Scientist: A phenylalanine at the end of a helix marks this site on UPF0235 protein E3J66_05750.

The target is: MKIEVKVKPNSKTEEVSQEGDSLMVKVKQPPKEGRANQAVIRLLAQHFGVPQSQVTILSGLRNKNKIIEVLER

The starting antibody Fv is: VH: QVQLVQSGAEVKKPGASVKVSCKASGYTFTTSAMHWVRQAPGQGLEWMGYIMPSTGSTKYAQNFQDRVTMTRDTSISTAYMELSRLRSDDTAVYYCARFGPESGGGYGLYYWGQGTTVTVSS VL: DIVMSQSPSSLSASVGDRVTITCKSSQSLSLDEYFNAALAWYQQKPGKSPKLLIYWADSLVSGVPDRFSGSGSGTDFTLTISSLQPEDFATYYCQQTFDDFTFGQGTKLEIK

Folding the sequences together gives this model.
């Protein structure tokens, strides 16, 4: 399953919300050293109720607009 | 409030199959994966796998990969676990569970069904 | 798959005791230096479904008494009950939540 995600780093809150066909993901972490990316993986794993290993950033590692894959196998 | 209600106890012979149901209520069924966990008498918890209700996609634990099938019917908010080629050591309580405490996700397996006893005997 | 090993398999203790249960994983459960390990603790009483106590190694689920605490990183983890209460005798399970969801074999805590 592939999902468009918009990331808001440095947020006061952690949140996953639906915006049309994409998700908005707010993380407290800064966008430095991959910290925001790891927080996004954690929050999406929590959102879908799957192991963290099933959530992969396919594109947009340095961008707030990302394509995320939740693995099916 | 979130509730998971499972089908009743089953008695099966070796070589048969069993299909356990788990009816979900109190949340949007498609928002969170449904996990299955079993517990043999006097033994520990054993994770069997999960299904994503939105897509029907599954991930199975290696020990069950060749015998388990997980399905769902989104029209009645029900998940199913089928275990084939039953053996006496498949005698266990089978649970459905999902992440919580939030209705849309969570931190670990928080909401559990009441369990379904499956007895496999000749 | 990630194998989880608990120690001890059983123990007896008195009300008011400090109790420590350990859990080891066959590989690291830490994603990086910034996040807590992908490890959960559960309590199960006879005839009941498991109850989630702790997630991410040390985060207490809301409503769980603060006498319960978790610690550890990498491959070594501990559940501590600081002052054992009568309602705490149960079986305790660790579970890795990184890849698949394998459980430890359990620790039965009995009142002496």
């Amino acid at each position: 399953m592939k999902i468009e995600v918009k990331v808001k780093p440095n947020s006061k809150t952690e949140e996953v919300s639906q915006e049309g066909d994409s998700l908005m993901v707010k993380v407290k972490q800064p966008p430095k050293e991959g910290r925001a990316n790891q927080a996004v993986i954690r929050l999406l794993a929590q959102h879908f109720g799957v192991p963290q290993s099933q959530v992969t950033i396919l594109s947009g590692l340095r961008n707030k607009n990302k394509i995320i894959e939740v693995l099916e196998r | 409030q979130v509730q998971l209600v499972q089908s009743g106890a089953e008695v099966k012979k070796p070589g048969a199959s069993v299909k356990v149901s788990c009816k979900a209520s109190g949340y949007t069924f498609t928002t969170s994966a449904m996990h299955w966990v079993r517990q043999a008498p006097g033994q520990g918890l054993e994770w069997m796998g999960y299904i994503m209700p939105s897509t029907g996609s599954t991930k199975y634990a290696q020990n069950f990969q060749d015998r388990v099938t997980m399905t769902r019917d989104t029209s009645i908010s029900t998940a199913y676990m089928e275990l084939s080629r039953l053996r006496s050591d498949d005698t266990a309580v089978y649970y459905c569970a999902r992440f919580g405490p939030e209705s849309g996700g969570g931190y670990g397996l928080y909401y559990w069904g009441q369990g379904t006893t499956v007895t496999v005997s000749s | 798959d990630i194998v989880m090993s608990q120690s001890p398999s059983s123990l007896s203790a008195s009300v008011g005791d400090r109790v420590t249960i350990t859990c080891k994983s066959s590989q690291s459960l830490s994603l990086d230096e910034y996040f807590n390990a992908a490890l959960a603790w559960y309590q199960q009483k006879p005839g009941k479904s498991p109850k989630l106590l702790i997630y991410w190694a040390d985060s207490l689920v809301s409503g769980v008494p603060d006498r319960f605490s978790g610690s550890g990183s990498g491959t070594d983890f501990t559940l501590t009950i600081s002052s054992l209460q009568p309602e705490d005798f149960a079986t305790y399970y660790c579970q890795q939540t990184f890849d698949d969801f394998t459980f430890g074999q359990g620790t039965k805590l009995e009142i002496k």

How do they meet?

Colleague: Structures and outcomes here are computed predictions, with no assay behind them. Numbering runs sequentially along each chain. I label antibody residues heavy or light; unlabelled residues are the target's. That phenylalanine, F48, shares a backbone hydrogen bond with heavy A33, while heavy H35 bonds to the backbone of G49. Heavy Y50 and light F101 cover V50 and P51, and light CDR1 lies along R35, Q38, A39 and R42.

Scientist: With that as the parent, what does a round of heavy S57T/light F101Y do?

Colleague: It ranks worse, so the parent stays. Heavy S57 originally touches E72, and light F101 meets V50 and P51. The variant has no reliable pose, leaving it unclear whether the added methyl or hydroxyl matters.

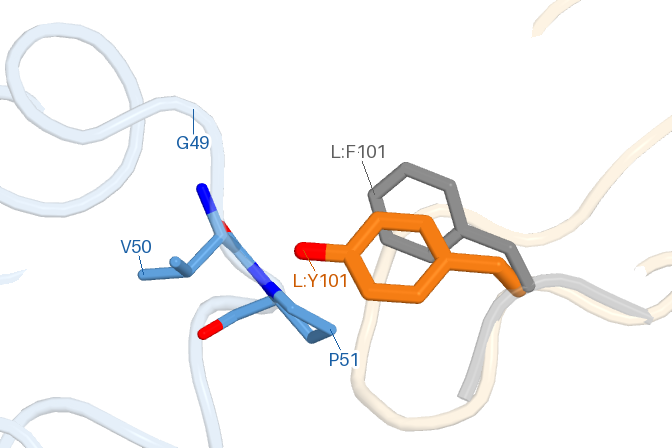
Light F101Y overlaid on the parent's pose near G49, V50 and P51, with the old side chain gray, the new orange and target residues blue. Only one of the repeated predictions is pictured each time, with dashes for its possible hydrogen bonds; the description keeps to bonds found in a majority of the models.

Scientist: And heavy S32R/light F98T?

Colleague: A large predicted gain, making this the parent. Heavy S32 only grazes F48 and G49, whereas the longer arginine lies against H47 and hydrogen-bonds to its backbone. Light T98 gives up the phenylalanine's contacts with Q52 and S53 and just brushes P51. Elsewhere, heavy Y107 gains A45 and a bond to the V50 backbone, while heavy K59 leaves Q54. Neither edit can take sole credit.

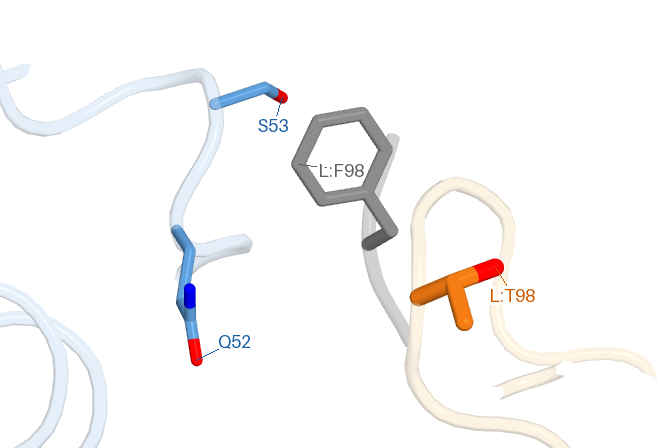
Light F98T beside Q52 and S53.

Scientist: What about heavy T31V/light N36K?

Colleague: The modelled interaction gets weaker. Heavy position 31 skims F48 either way, and light position 36 has no lasting contact, so the contacts don't explain it.

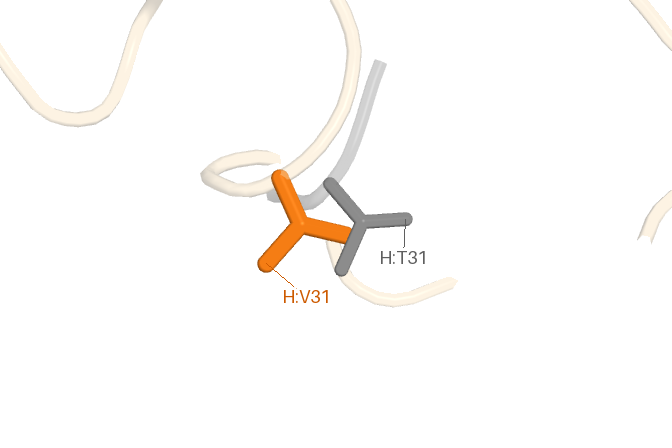
Heavy T31V, with no target residue near enough to draw.

Scientist: Heavy R32S/light Y34D?

Colleague: That ranks far worse. The serine loses the hold on H47. Light D34 forms a salt bridge with R35 but gives up the tyrosine's packing on R35 and Q38 and its bond to the E33 backbone. The charge pair apparently cannot cover the combined losses.

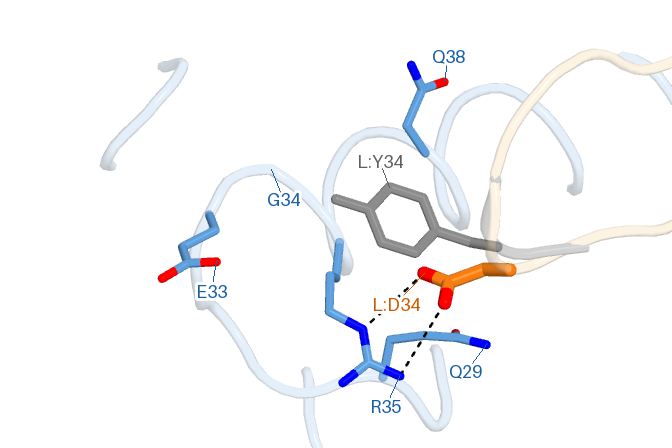
Light Y34D among Q29, E33, G34, R35 and Q38.

Scientist: How does heavy F99L/light N36W fare?

Colleague: It brings a large predicted loss. In the parent, heavy F99 rests on G49 and light N36 has no stable partner. A flat ring may suit the backbone that glycine leaves uncovered, but the variant cannot be placed reliably, and the bulky tryptophan could also be responsible.

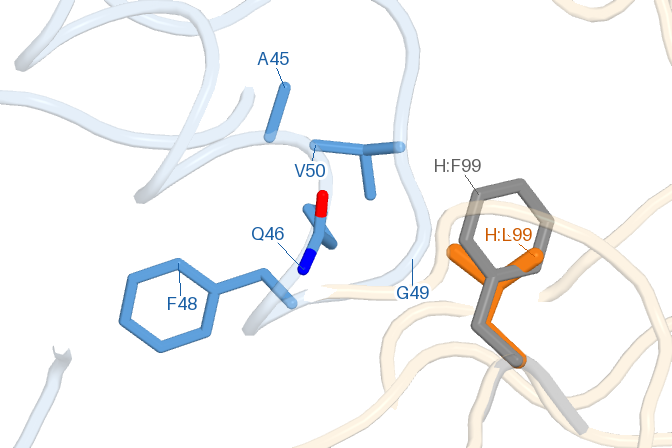
Heavy F99L on the parent's pose, near A45, Q46, F48, G49 and V50.

Scientist: And light Y34F/light N36K?

Colleague: It ranks worse. Without the hydroxyl, light F34 keeps R35 but loses Q38 and the bond to E33. That may matter, though the lysine, still without a steady contact, also appears in an earlier losing round.

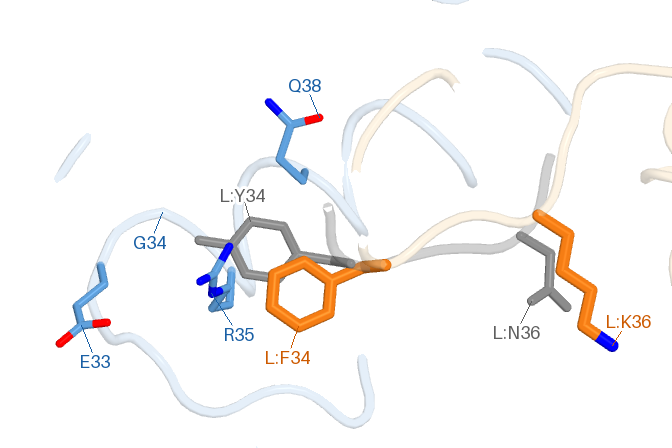
Light Y34F/light N36K with E33, G34, R35 and Q38.

Scientist: What happens with heavy T55I/heavy Y107G?

Colleague: A predicted loss. Heavy Y107 spans A45 and Q46 and bonds to the V50 backbone; glycine scarcely reaches Q46. Heavy position 55 trades M1 for E72, and the pose shifts. The tyrosine may help seat the antibody.

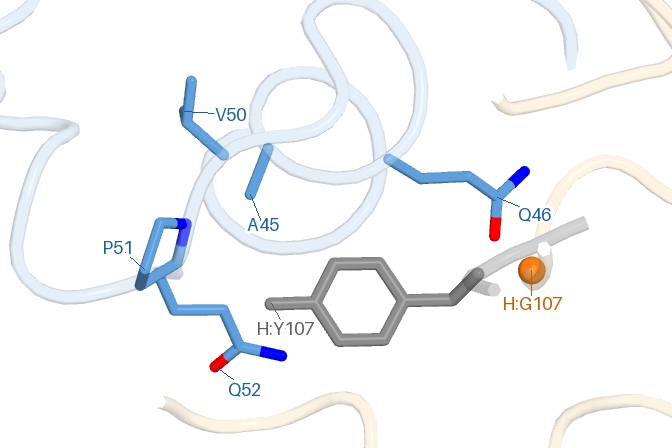
Heavy Y107G beside A45, Q46, V50, P51 and Q52.

Scientist: Heavy G106R/light L31D?

Colleague: The modelled interaction gets much weaker. The parent's heavy G106 brushes Q46, and light L31 leans on Q52. Crowding by arginine or replacing a nonpolar contact with a charge could hurt, but there is no trustworthy pose to check.

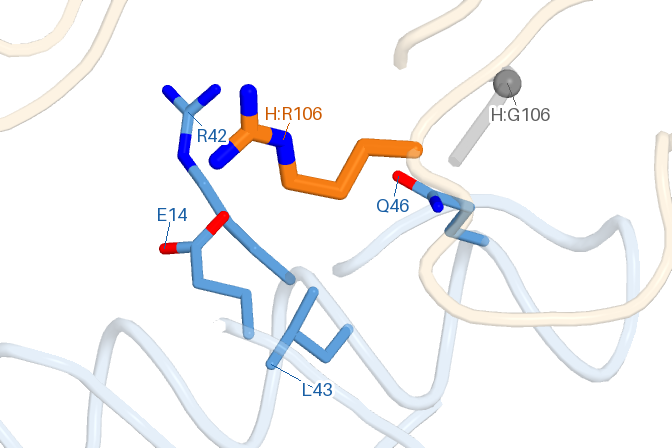
Heavy G106R on the parent's pose, near E14, R42, L43 and Q46.

Scientist: What does heavy R32S/heavy S57W give?

Colleague: It ranks worse. Where heavy S57 touches L71, tryptophan lies against E72 and R73 and bonds to the E72 backbone. But the arginine's hold on H47 goes again, and the new contacts seem not to compensate.

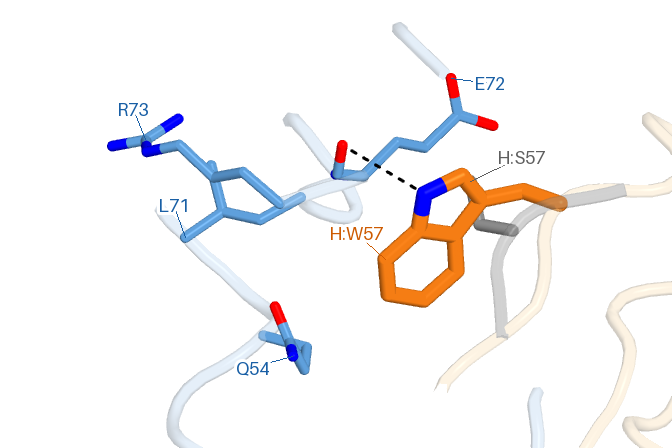
Heavy S57W with Q54, L71, E72 and R73.

Scientist: And heavy T31S/heavy E102V?

Colleague: The modelled interaction gets stronger, and both edits join the parent. Heavy E102 has no steady contact, but valine nestles against E14, E15, V16, Q46 and H47. Its backbone and that of heavy P101 now bond to Q46. Removing a negative charge near the target's glutamates plausibly lets the loop settle. Heavy S31 remains marginal, so the contacts point to valine, though no round isolates it.

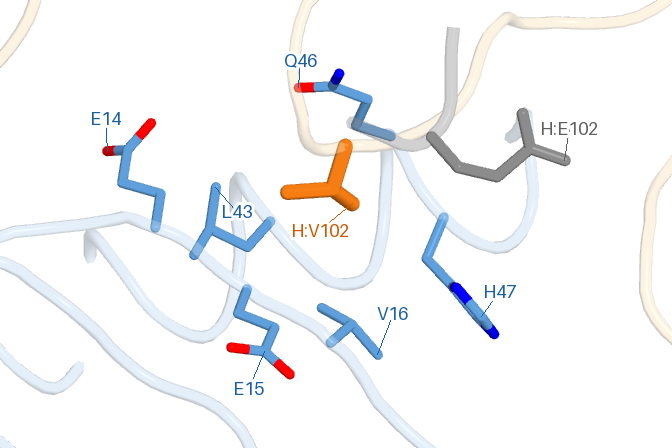
Heavy E102V near E14, E15, V16, Q46 and H47, with the earlier binder laid onto the new pose.

Scientist: How about heavy M52N/light T98F?

Colleague: That ranks far worse. Heavy M52 lies against F48, whereas the shorter, polar asparagine only grazes M1. The restored light F98 merely brushes P51 without recovering its original contacts, and light F35 loses A39. Uncovering F48 is a plausible cost, but the reversal may contribute.

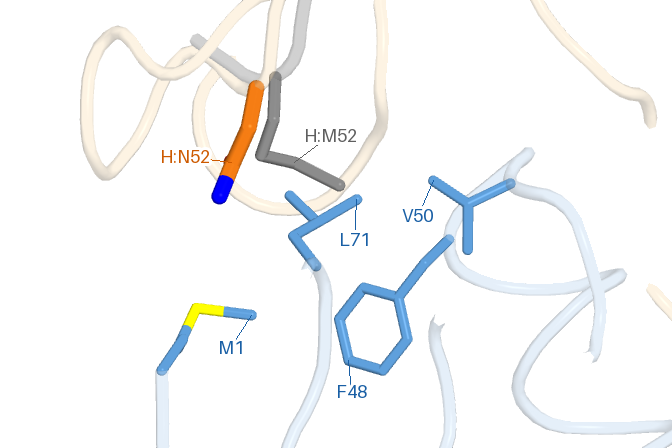
Heavy M52N among M1, F48, V50 and L71.

Scientist: Heavy S57A/light T97G?

Colleague: It ranks about the same, so the parent stays. Heavy position 57 swaps E72 for L71, and light position 97 goes from no steady contact to skimming P51. Heavy Y107 loses its bond to V50, suggesting that bond is dispensable.

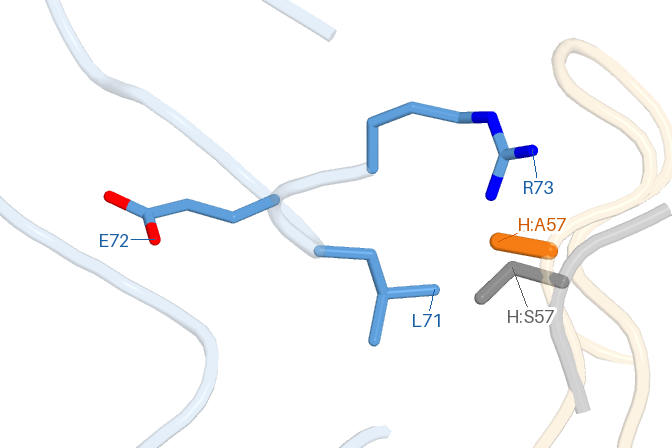
Heavy S57A beside L71, E72 and R73.

Scientist: What comes of heavy Y50K/heavy G105P?

Colleague: A large predicted loss. Heavy Y50 covers V50 and P51 in the parent, while heavy G105 grazes Q46. Lysine may suit that nonpolar patch poorly, and proline may distort the loop; the variant's placement is too uncertain to say.

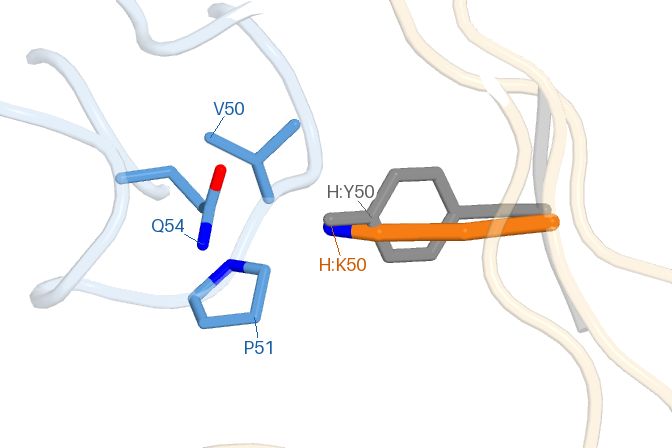
Heavy Y50K on the parent's pose, near V50, P51 and Q54.

Scientist: And heavy A33Y/light F101Y?

Colleague: This ranks far worse, with no dependable pose. Heavy A33 sits backbone to backbone with F48 and against G49, probably leaving little room for a ring. Still, the light edit, beside P51, also features in an earlier loss.

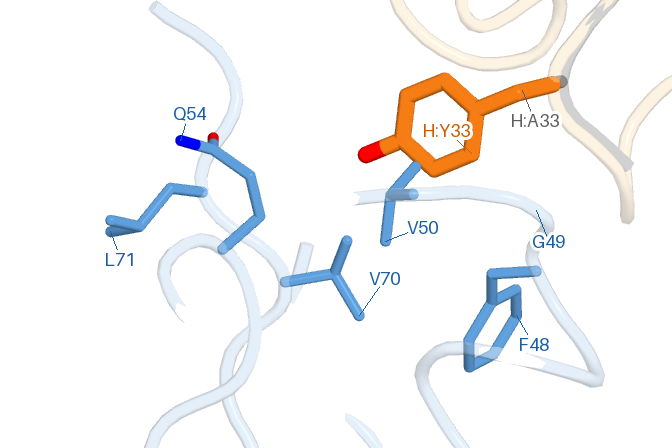
Heavy A33Y on the parent's pose, near F48, G49, V50, Q54, V70 and L71.

Scientist: Heavy Y107L/light Y34S?

Colleague: The modelled interaction gets weaker. Leucine keeps Q46 but loses A45 and the bond to V50. Serine gives up G34, R35 and Q38, and the backbone bonds from heavy P101 and heavy V102 to Q46 disappear too. The smaller side chains seem unable to replace the rings' broad coverage.

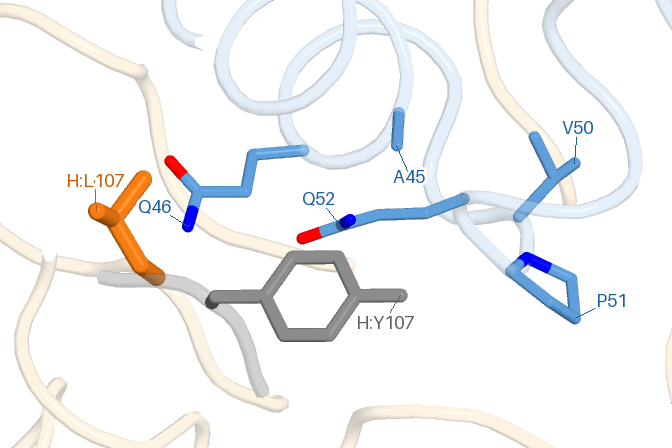
Heavy Y107L with A45, Q46, V50, P51 and Q52.

Scientist: What about heavy R32T/heavy A33L?

Colleague: The predicted loss is large. In the parent these neighbours hold H47, F48 and G49; the variant has no clear pose. Threonine may lack the reach, and leucine may crowd the close backbone approach.

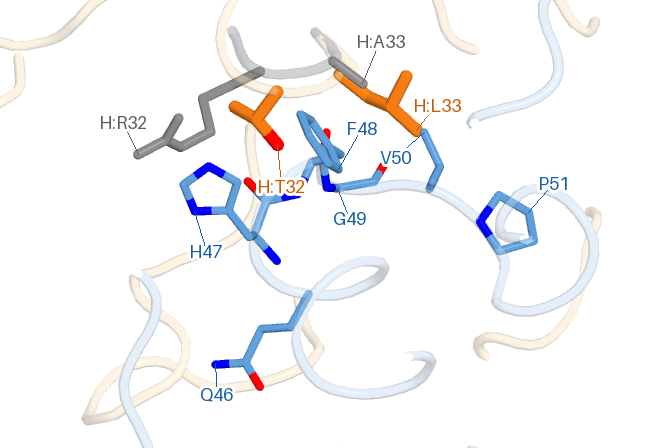
Heavy R32T/heavy A33L on the parent's pose, along Q46 through P51.

Scientist: Which design is best overall?

Colleague: The one carrying heavy T31S/heavy S32R/heavy E102V/light F98T. It ranks far better than the start, with moderate confidence in its predicted interface.

Its sequence is: VH: QVQLVQSGAEVKKPGASVKVSCKASGYTFTSRAMHWVRQAPGQGLEWMGYIMPSTGSTKYAQNFQDRVTMTRDTSISTAYMELSRLRSDDTAVYYCARFGPVSGGGYGLYYWGQGTTVTVSS VL: DIVMSQSPSSLSASVGDRVTITCKSSQSLSLDEYFNAALAWYQQKPGKSPKLLIYWADSLVSGVPDRFSGSGSGTDFTLTISSLQPEDFATYYCQQTTDDFTFGQGTKLEIK

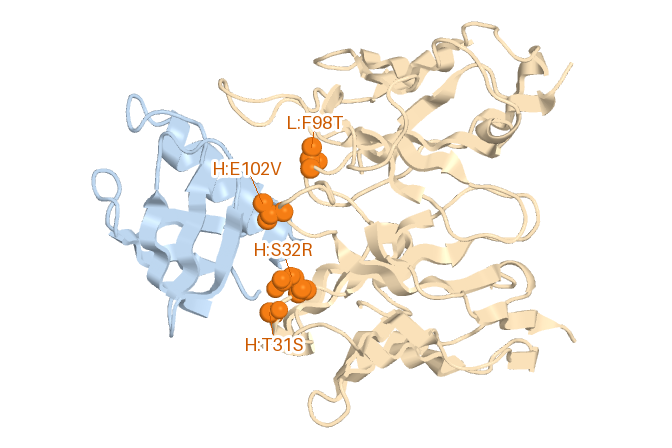
The final complex, target pale blue and binder pale orange, with side chains changed from the start as orange spheres.

Scientist: So what does this target want from a binder?

Colleague: The predictions favor a close fit around Q46 through P51, though paired edits make each preference an inference. That means a long hydrogen-bond donor at heavy R32 for H47, a compact nonpolar residue at heavy V102, and a small heavy A33 beside the F48 backbone, with heavy H35 bonding to G49. They favor keeping heavy M52 on F48, and aromatic rings at heavy Y50, heavy F99, heavy Y107 and light F101. Light Y34 and light F35 cover the helix around Q38, and threonine appears preferable at light 98. Heavy 57 seems to tolerate serine or alanine. The predictions disfavor bulk at heavy 33, an acid at heavy 102, and swapping the packing rings for small or charged side chains, even when a salt bridge appears.